# Antibody changes against a Parascardovia denticolens oxidoreductase

Target, a short chain dehydrogenase/reductase family protein: MTKVAIVTGGAQGIGEGISRQLAEDGFAVAVADINKEQADKVAAEIGGKGYYVNVASHEDVKKLVADVVADHGRLDVMVNNAGIRRIEPFLEMTDKGLGRHRGHQHQRRLLRDV

Starting antibody, with VH and VL each numbered sequentially: VH: QVQLQESGPGLVAPSQSLSITCTVSGFSLTYYGVNWVRQPPGKGLEWLGMISRGGETGYNSALKSRLSISKDNSKSQVFLKMNSLHTDDTARYYCARQHWTYVDYWGQGTTLTVSS VL: DIVLTQSPASLSASVGETVTITCRASGNINNLLAWYQQKQGKSPQLLVYSASRLQDGVPSRFSGSGSGTQYSLKINSLQPEDFGSYYCQHLTDDTSTFGGGTKLEIK

Here is the predicted structure of the unmutated complex.
């Protein structure tokens, strides 16, 4: 059962490192970044999938989550690591799944304020 | 460039075993799974089984007792073994790269004929 | 065990026509369904994944739809290169099945 993680800001800097480490740990990684081209490049190297996101846009983040769940059927972890003016002081792993085969899944999401 | 290449014996007698090797390039088996699929002449696609990026296997329930899938990540190779061959096992055998919940690249396939 | 029932088994159509191929699952598969095209003598090629997501490089005249147990592949304005066989597939982390296929022939 492959767990799915989103990493925002995942195509660069610390976020790229998190994306690569989660993939090494066995996650299917949604590499999410404002730079879609770089997200696709990093994702291709680690068996993940690239997504555009502007984390300052609540609607973009909602769409990102919906698209990842549609593409894989579950979401287990969301890492909010995008570089914006308002930085979360920590990253917290959450389980999120919308598949019918995950009876004990909890839906939890960390969103950054803009 | 993502590539998969099947290599097998071509012709095998009934009751013998089949071994086919899938050699991959352009991607790492540490990040992608591989599926095995066969197609008898003039017929449809039949899923045989898979090996995940983490090495877990799944098999077609009707064939499970005769199948074994393994891999060697360092050699970029995935192996299919099928025991107790019948003439009904005559088919083209494919390996295909699994990305999330679908396969996206296929090998050219290799033909197996099971005949006396 | 999920069973995919694909229909029709064969179909004749002319260039320029629109056709629809269906795939019915024996239980809810949560849109985990892909469509493949196989031209005679060639390996299958991915057209659609996750029921409705078009693979990069696939012409927009192809579209997938459906949910739950009922899924369809629609081909608008058939071109000569679209004739061949089509398969649906359900695939999870440890199991898969294919539909029986649909042979699409030129009229």
């Amino acid at each position: 059962m492959t767990k799915v993680a989103i990493v925002t800001g995942g195509a660069q800097g610390i976020g790229e490192g998190i994306s690569r480490q989660l993939a090494e740990d066995g996650f299917a990684v949604a590499v999410a970044d404002i730079n879609k081209e770089q997200a696709d490049k990093v994702a291709a190297e680690i068996g993940g999938k690239g997504y555009y996101v502007n984390v300052a846009s609540h609607e973009d983040v909602k769409k990102l989550v919906a698209d990842v769940v549609a593409d894989h059927g579950r979401l287990d972890v969301m890492v909010n690591n995008a570089g914006i003016r308002r930085i979360e002081p920590f990253l917290e792993m959450t389980d999120k799944g919308l598949g019918r085969h995950r009876g004990h899944q909890h839906q939890r999401r960390l969103l950054r304020d803009v | 460039q993502v590539q998969l290449q099947e290599s097998g014996p071509g012709l095998v007698a009934p009751s013998q075993s089949l071994s086919i090797t899938c050699t991959v390039s352009g991607f790492s088996l540490t990040y992608y799974g591989v599926n095995w699929v066969r197609q008898p002449p003039g017929k449809g696609l039949e899923w045989l089984g898979m090996i995940s990026r983490g090495g877990e296997t799944g098999y077609n329930s009707a064939l499970k007792s005769r199948l074994s899938i393994s891999k060697d990540n360092s050699k970029s190779q995935v192996f299919l073994k099928m025991n107790s061959l019948h003439t009904d096992d005559t088919a083209r055998y494919y390996c295909a790269r699994q990305h999330w919940t679908y396969v996206d690249y296929w090998g050219q396939g290799t033909t197996l004929t099971v005949s006396s | 065990d999920i069973v995919l029932t694909q229909s029709p088994a064969s179909l004749s159509a002319s260039v320029g026509e629109t056709v629809t191929i269906t795939c019915r699952a024996s239980g809810n598969i949560n849109n985990l369904l892909a469509w493949y095209q196989q031209k005679q003598g060639k390996s299958p090629q991915l057209l659609v994944y996750s029921a409705s997501r078009l693979q990069d490089g696939v012409p927009s005249r192809f579209s997938g739809s459906g949910s739950g147990t009922q899924y369809s592949l629609k081909i608008n304005s058939l071109q000569p290169e679209d004739f061949g066989s089509y398969y649906c597939q359900h695939l999870t982390d440890d199991t898969s099945t294919f539909g029986g296929g649909t042979k699409l022939e030129i009229k």

All structures and binding outcomes here are computed predictions, not laboratory measurements.

## VH Arg53Lys + VH Gly54Met

Problem: Do these changes weaken predicted binding?

Solution: No, they strengthen it, and both enter the working design. In CDR-H2, Lys53 keeps arginine's hydrogen bonds to the backbone of target Ala23 and Phe27 and adds packing against Gly26. Met54 grazes target Glu24 and Gly26, where glycine made no steady contact. Either change could be responsible.

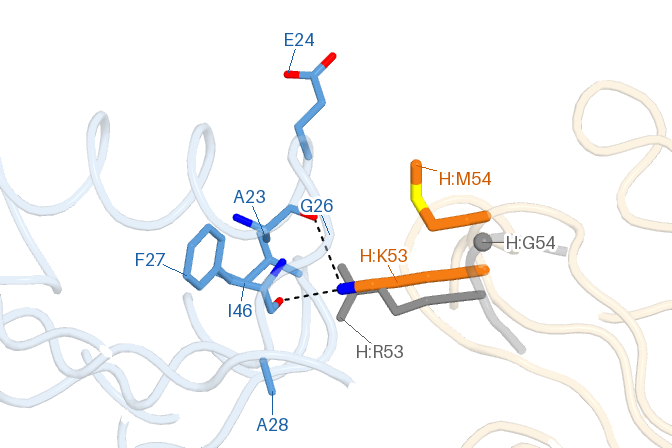
VH Arg53Lys + VH Gly54Met near target Ala23, Glu24, Gly26 and Phe27, with old side chains gray, new ones orange and target residues blue. Each close-up shows one of several predicted models, with close polar atoms joined by dashes; only those that persist from model to model count as bonds in the text.

## VH Tyr31Leu

Problem: Does this make a better predicted binder?

Solution: No, a worse one. This CDR-H1 tyrosine lies across target Ala23, Glu24, Glu45 and Ile46, spanning two helices. Leucine, perhaps too small, reaches only Ile46. VH Trp100 gains packing, but VH Tyr32, Lys53 and His99 each lose a hydrogen bond to the target backbone.

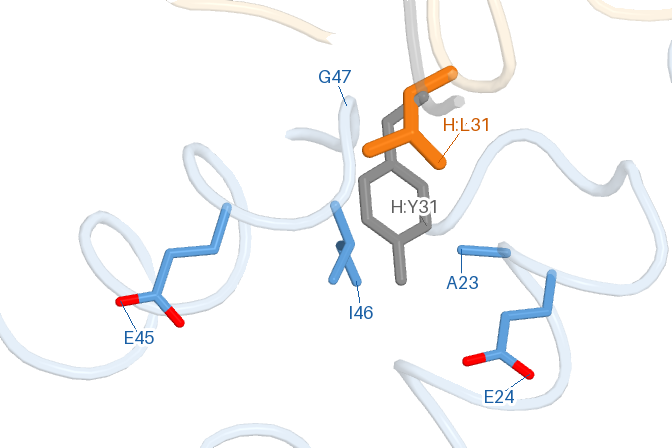
VH Tyr31Leu beside target Ala23, Glu24, Glu45 and Ile46.

## VH Tyr31Leu + VH Trp100Met

Problem: Is this pair predicted to favour binding?

Solution: No, it is strongly unfavourable, and the candidate cannot be placed reliably on the target. In CDR-H3, Trp100 normally covers target Ala28, Gly48, Lys49, Asp71 and His72. Leu31 alone costs less, suggesting that flexible methionine poorly replaces the broad ring.

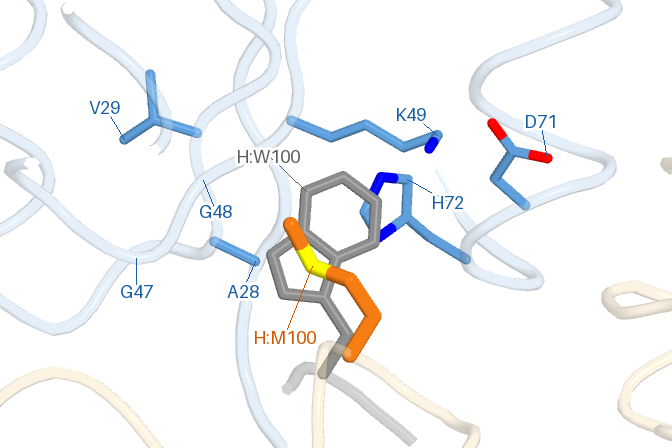
VH Trp100Met near target Ala28, Lys49 and His72.

## VH Tyr31Lys

Problem: Predicted gain, loss or no change?

Solution: A large loss, with no trustworthy bound arrangement. Target Glu24 and Glu45 are nearby, but a positive charge apparently cannot replace the ring's packing against Ala23 and Ile46.

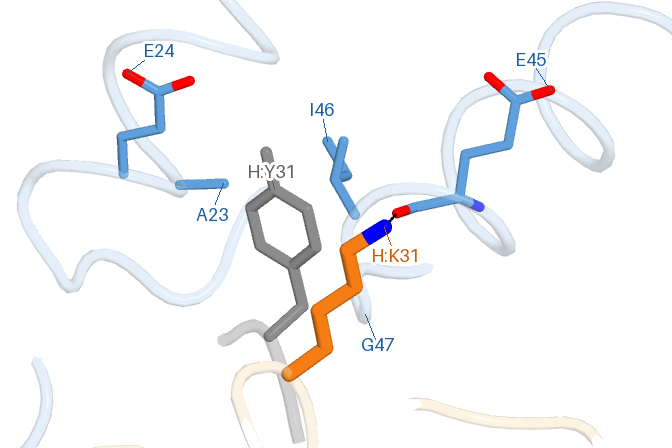
VH Tyr31Lys near target Ala23, Glu24, Glu45 and Ile46.

## VH Thr101Leu

Problem: Is this a help, a hindrance or neither for predicted binding?

Solution: A help, and it joins the working design. Threonine in CDR-H3 only brushes target His72, whereas leucine packs against it. The longer nonpolar side chain seems to outweigh VH His99's lost hydrogen bond to the backbone of target Gly47.

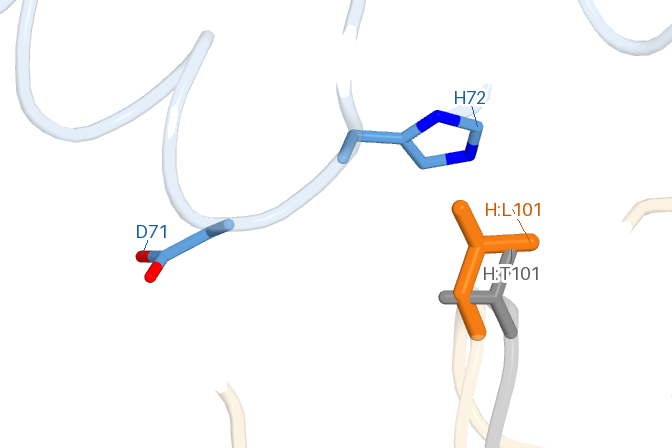
VH Thr101Leu beside target Asp71 and His72.

## VH Tyr31Phe + VH Leu101Asp

Problem: Do these changes weaken predicted binding?

Solution: Yes, they do. Phe31 retains tyrosine's packing and adds target Glu24, but Asp101 hardly reaches His72, and VH Trp100 loses contact with target Lys49 and Asp71. Placing a carboxylate near acidic Asp71 is a plausible cause, though untested alone.

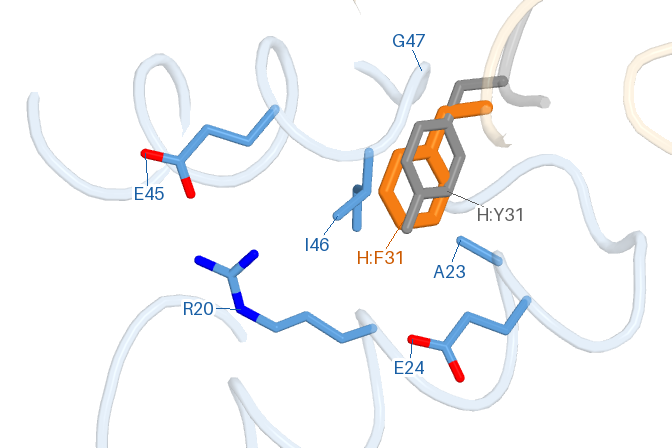
VH Tyr31Phe beside target Ala23, Glu24, Glu45 and Ile46.

## VL Asn30Trp + VL Tyr49Phe

Problem: Does this pair make a better predicted binder?

Solution: No, a much worse one. In CDR-L1, Trp30 meets target Arg100, where asparagine had no steady partner. Framework Phe49 still rests against target Lys49 but lacks the hydroxyl that bonded to it. VL Arg53 also loses its salt bridge to target Asp67. The two changes' effects cannot be separated.

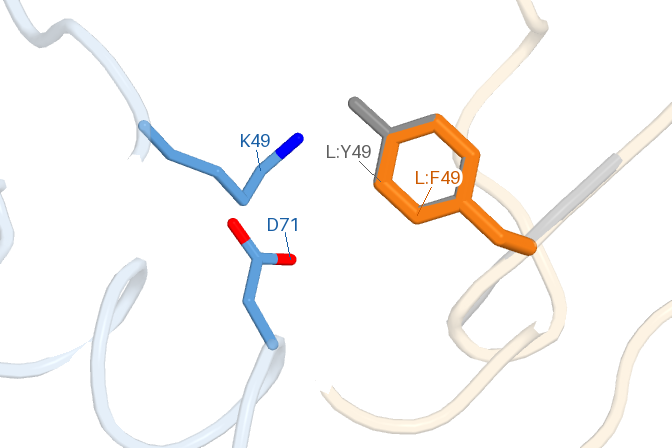
VL Tyr49Phe near target Lys49 and Asp71, with the old binder laid onto the new pose.

## VH Tyr31Ile + VL Ser50Arg

Problem: Is this pair predicted to favour binding?

Solution: No, it is very unfavourable, leaving the complex uncertain. Isoleucine removes the ring lying on target Ala23, Glu45 and Ile46. Arginine replaces a small CDR-L2 serine that hydrogen bonds to target Asp71, and may be too bulky despite its complementary charge. Either could be at fault.

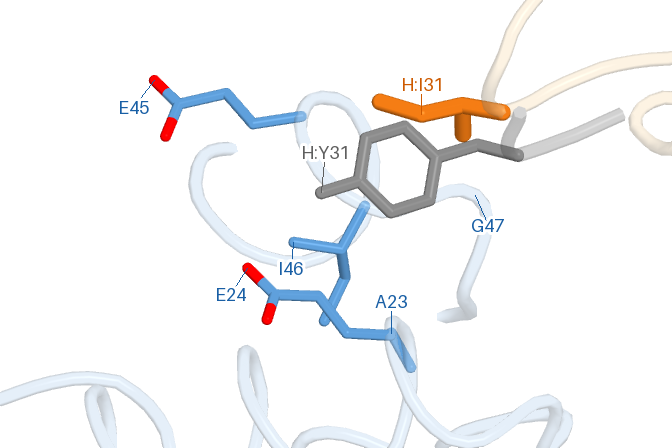
VH Tyr31Ile near target Ala23, Glu45 and Ile46.

## VH His99Ser + VH Tyr102Asp

Problem: Predicted gain, loss or no change?

Solution: A loss. These CDR-H3 changes remove His99's hydrogen bond to the backbone of target Gly48 and Tyr102's to Lys49. Both replacements, probably too short, merely skim target Lys49, which also loses its bond from VL Tyr49.

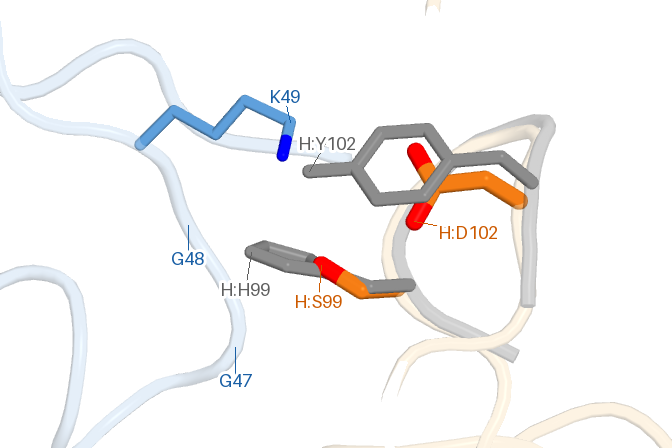
VH His99Ser + VH Tyr102Asp near target Gly47, Gly48 and Lys49.

## VH Trp100Gly

Problem: Is this a help, a hindrance or neither for predicted binding?

Solution: A major hindrance. Tryptophan packs against the target's Ala28–Ala30 strand, Gly48, Lys49, Asp71 and His72, and hydrogen bonds to the Gly47 backbone. Glycine holds none of these contacts, which marks the ring as a likely anchor.

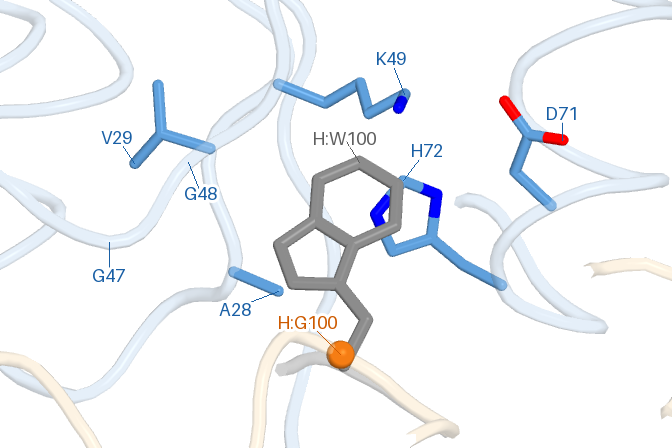
VH Trp100Gly near target Ala28, Gly47, Lys49 and His72.

## VH Tyr31Phe + VH Tyr102Glu

Problem: Do these changes weaken predicted binding?

Solution: No, they strengthen it, and the working design takes both. Phe31 keeps target Ala23 and Ile46 while trading Glu45 for Glu24. Glu102 turns a hydrogen bond with target Lys49 into a salt bridge, although VL Tyr49 loses its bond there. Glutamate's extra reach over aspartate may matter, but neither change is tested alone.

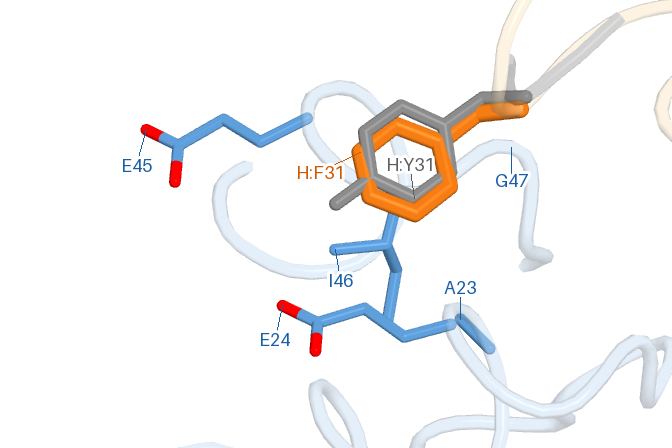
VH Tyr31Phe beside target Ala23, Glu24 and Ile46.

## VH Met54Gly + VH Leu101Thr

Problem: Does this pair make a better predicted binder?

Solution: No, a worse one. Restoring these starting residues removes Met54's packing on target Gly26 and Leu101's on His72. Thr101 hydrogen bonds to the backbone of target Asp71, apparently too little compensation.

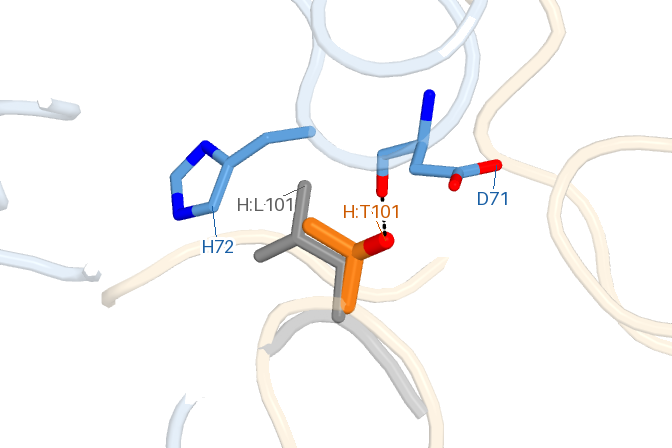
VH Leu101Thr beside target Asp71 and His72.

## VH Trp100Phe + VH Leu101Phe

Problem: Is this pair predicted to favour binding?

Solution: No, it is markedly unfavourable. Phe100 loses target Val29, Ala30 and Asp71 and, lacking a ring nitrogen, the Gly47 hydrogen bond. Phe101 only grazes target Thr2 and His72, and VL Ser50 loses its bond to Asp71. VH His99 gains contact with target Gly47, yet aromatic character alone seems insufficient at these positions.

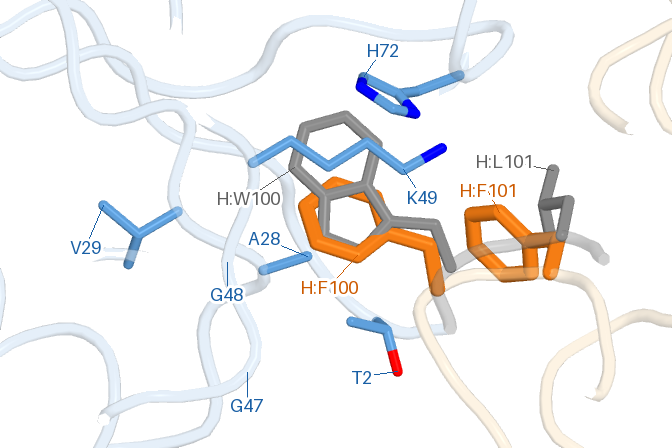
VH Trp100Phe + VH Leu101Phe near target Thr2, Ala28, Gly47 and His72.

## VH Thr30Arg

Problem: Predicted gain, loss or no change?

Solution: Essentially no change, so threonine stays. Arginine gives this previously unengaged CDR-H1 position a salt bridge to target Glu24, while VL Arg53 loses packing on target Asp71. The new ion pair may add little because water competes for both charges.

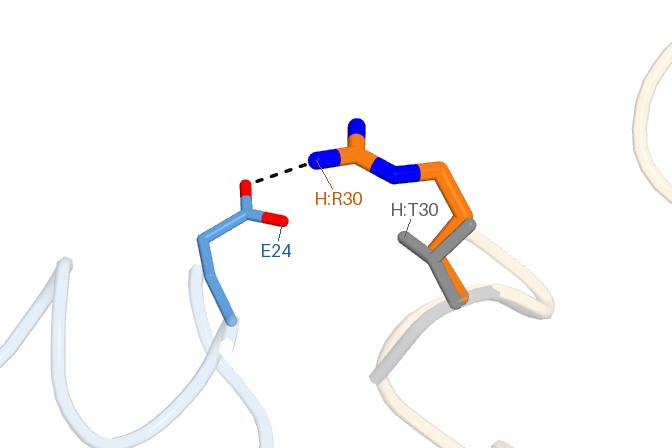
VH Thr30Arg beside target Glu24.

## VH Leu101Ile

Problem: Is this a help, a hindrance or neither for predicted binding?

Solution: A hindrance. Both isomers pack against target His72. With isoleucine, VH His99 gains a bond to the backbone of target Gly47, but VL Ser50 loses its bond to Asp71. Branching nearer the backbone may shift the fit, though the contacts do not settle the cause.

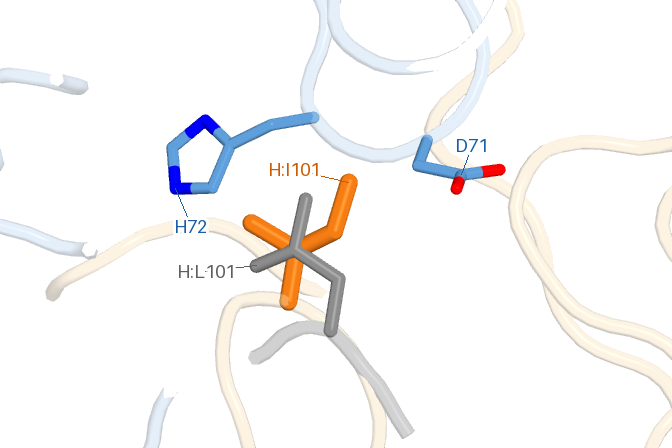
VH Leu101Ile beside target Asp71 and His72.

## VH Val103Leu + VL Arg53Lys

Problem: Do these changes weaken predicted binding?

Solution: No, they strengthen it, and both enter the working design. Neither residue at CDR-H3 position 103 steadily touches the target. In CDR-L2, Lys53 keeps arginine's packing and salt bridge with target Asp71 but gives up Asp67. These contacts do not explain the improvement.

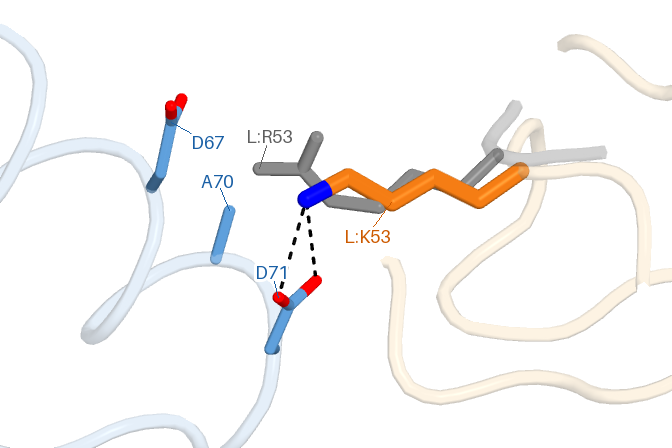
VL Arg53Lys near target Asp67, Ala70 and Asp71.

## VH Phe31Trp + VL Ser50Asn

Problem: Does this pair make a better predicted binder?

Solution: No, a far worse one. Both keep the old contacts and add hydrogen bonds to the target backbone, Trp31 at Glu45 and Asn50 at Ala70. However, VL Leu32 loses its packing against target His72. The extra bulk may disturb the fit, but the contacts leave so large a loss unexplained.

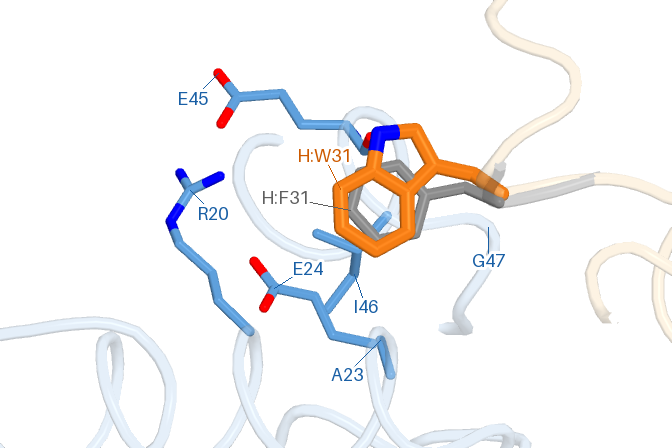
VH Phe31Trp beside target Ala23, Glu24, Glu45 and Ile46.

## The final design

The best design overall carries VH Tyr31Phe + Arg53Lys + Gly54Met + Thr101Leu + Tyr102Glu + Val103Leu and VL Arg53Lys. It is predicted to bind far better than the start, with a confidently modelled interface.

Final sequence: VH: QVQLQESGPGLVAPSQSLSITCTVSGFSLTFYGVNWVRQPPGKGLEWLGMISKMGETGYNSALKSRLSISKDNSKSQVFLKMNSLHTDDTARYYCARQHWLELDYWGQGTTLTVSS VL: DIVLTQSPASLSASVGETVTITCRASGNINNLLAWYQQKQGKSPQLLVYSASKLQDGVPSRFSGSGSGTQYSLKINSLQPEDFGSYYCQHLTDDTSTFGGGTKLEIK

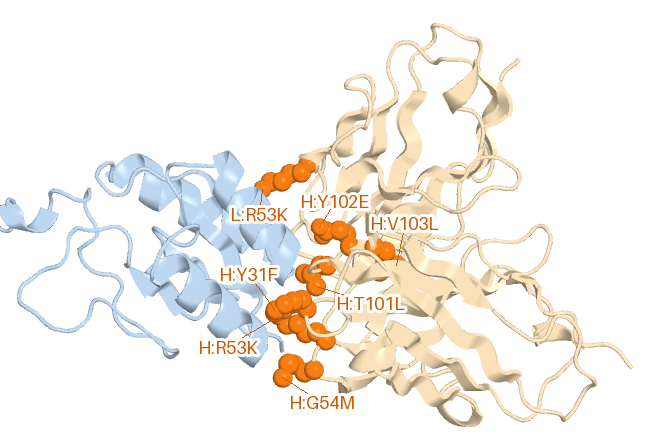
The final complex, with the target pale blue, the binder pale orange and side chains that differ from the start as orange spheres.

## What this target wants

The predictions favour tryptophan at VH 100, filling the space between the target's Ala28–Ala30 strand, Lys49 and His72. They also favour phenylalanine or tyrosine at VH 31, across target Ala23 and Ile46, and leucine at VH 101, against His72.

Around this core, the preferred combination pairs VH Glu102 with target Lys49, and VL Lys53 and small VL Ser50 with target Asp71. VH Tyr32, Lys53 and His99 hydrogen bond to the target backbone, VH Met54 covers target Gly26, and VL Asp93 holds target Met1 and Thr2. Several of these preferences rest on paired changes, and VH Tyr32 and VL Asp93 are never varied.

The predictions argue against shrinking VH Trp100, removing the ring at VH 31, or putting threonine or isoleucine at VH 101. Candidates with larger residues at VL 50 also fare poorly, though always alongside another change. An added hydrogen bond or salt bridge does not by itself ensure better predicted binding.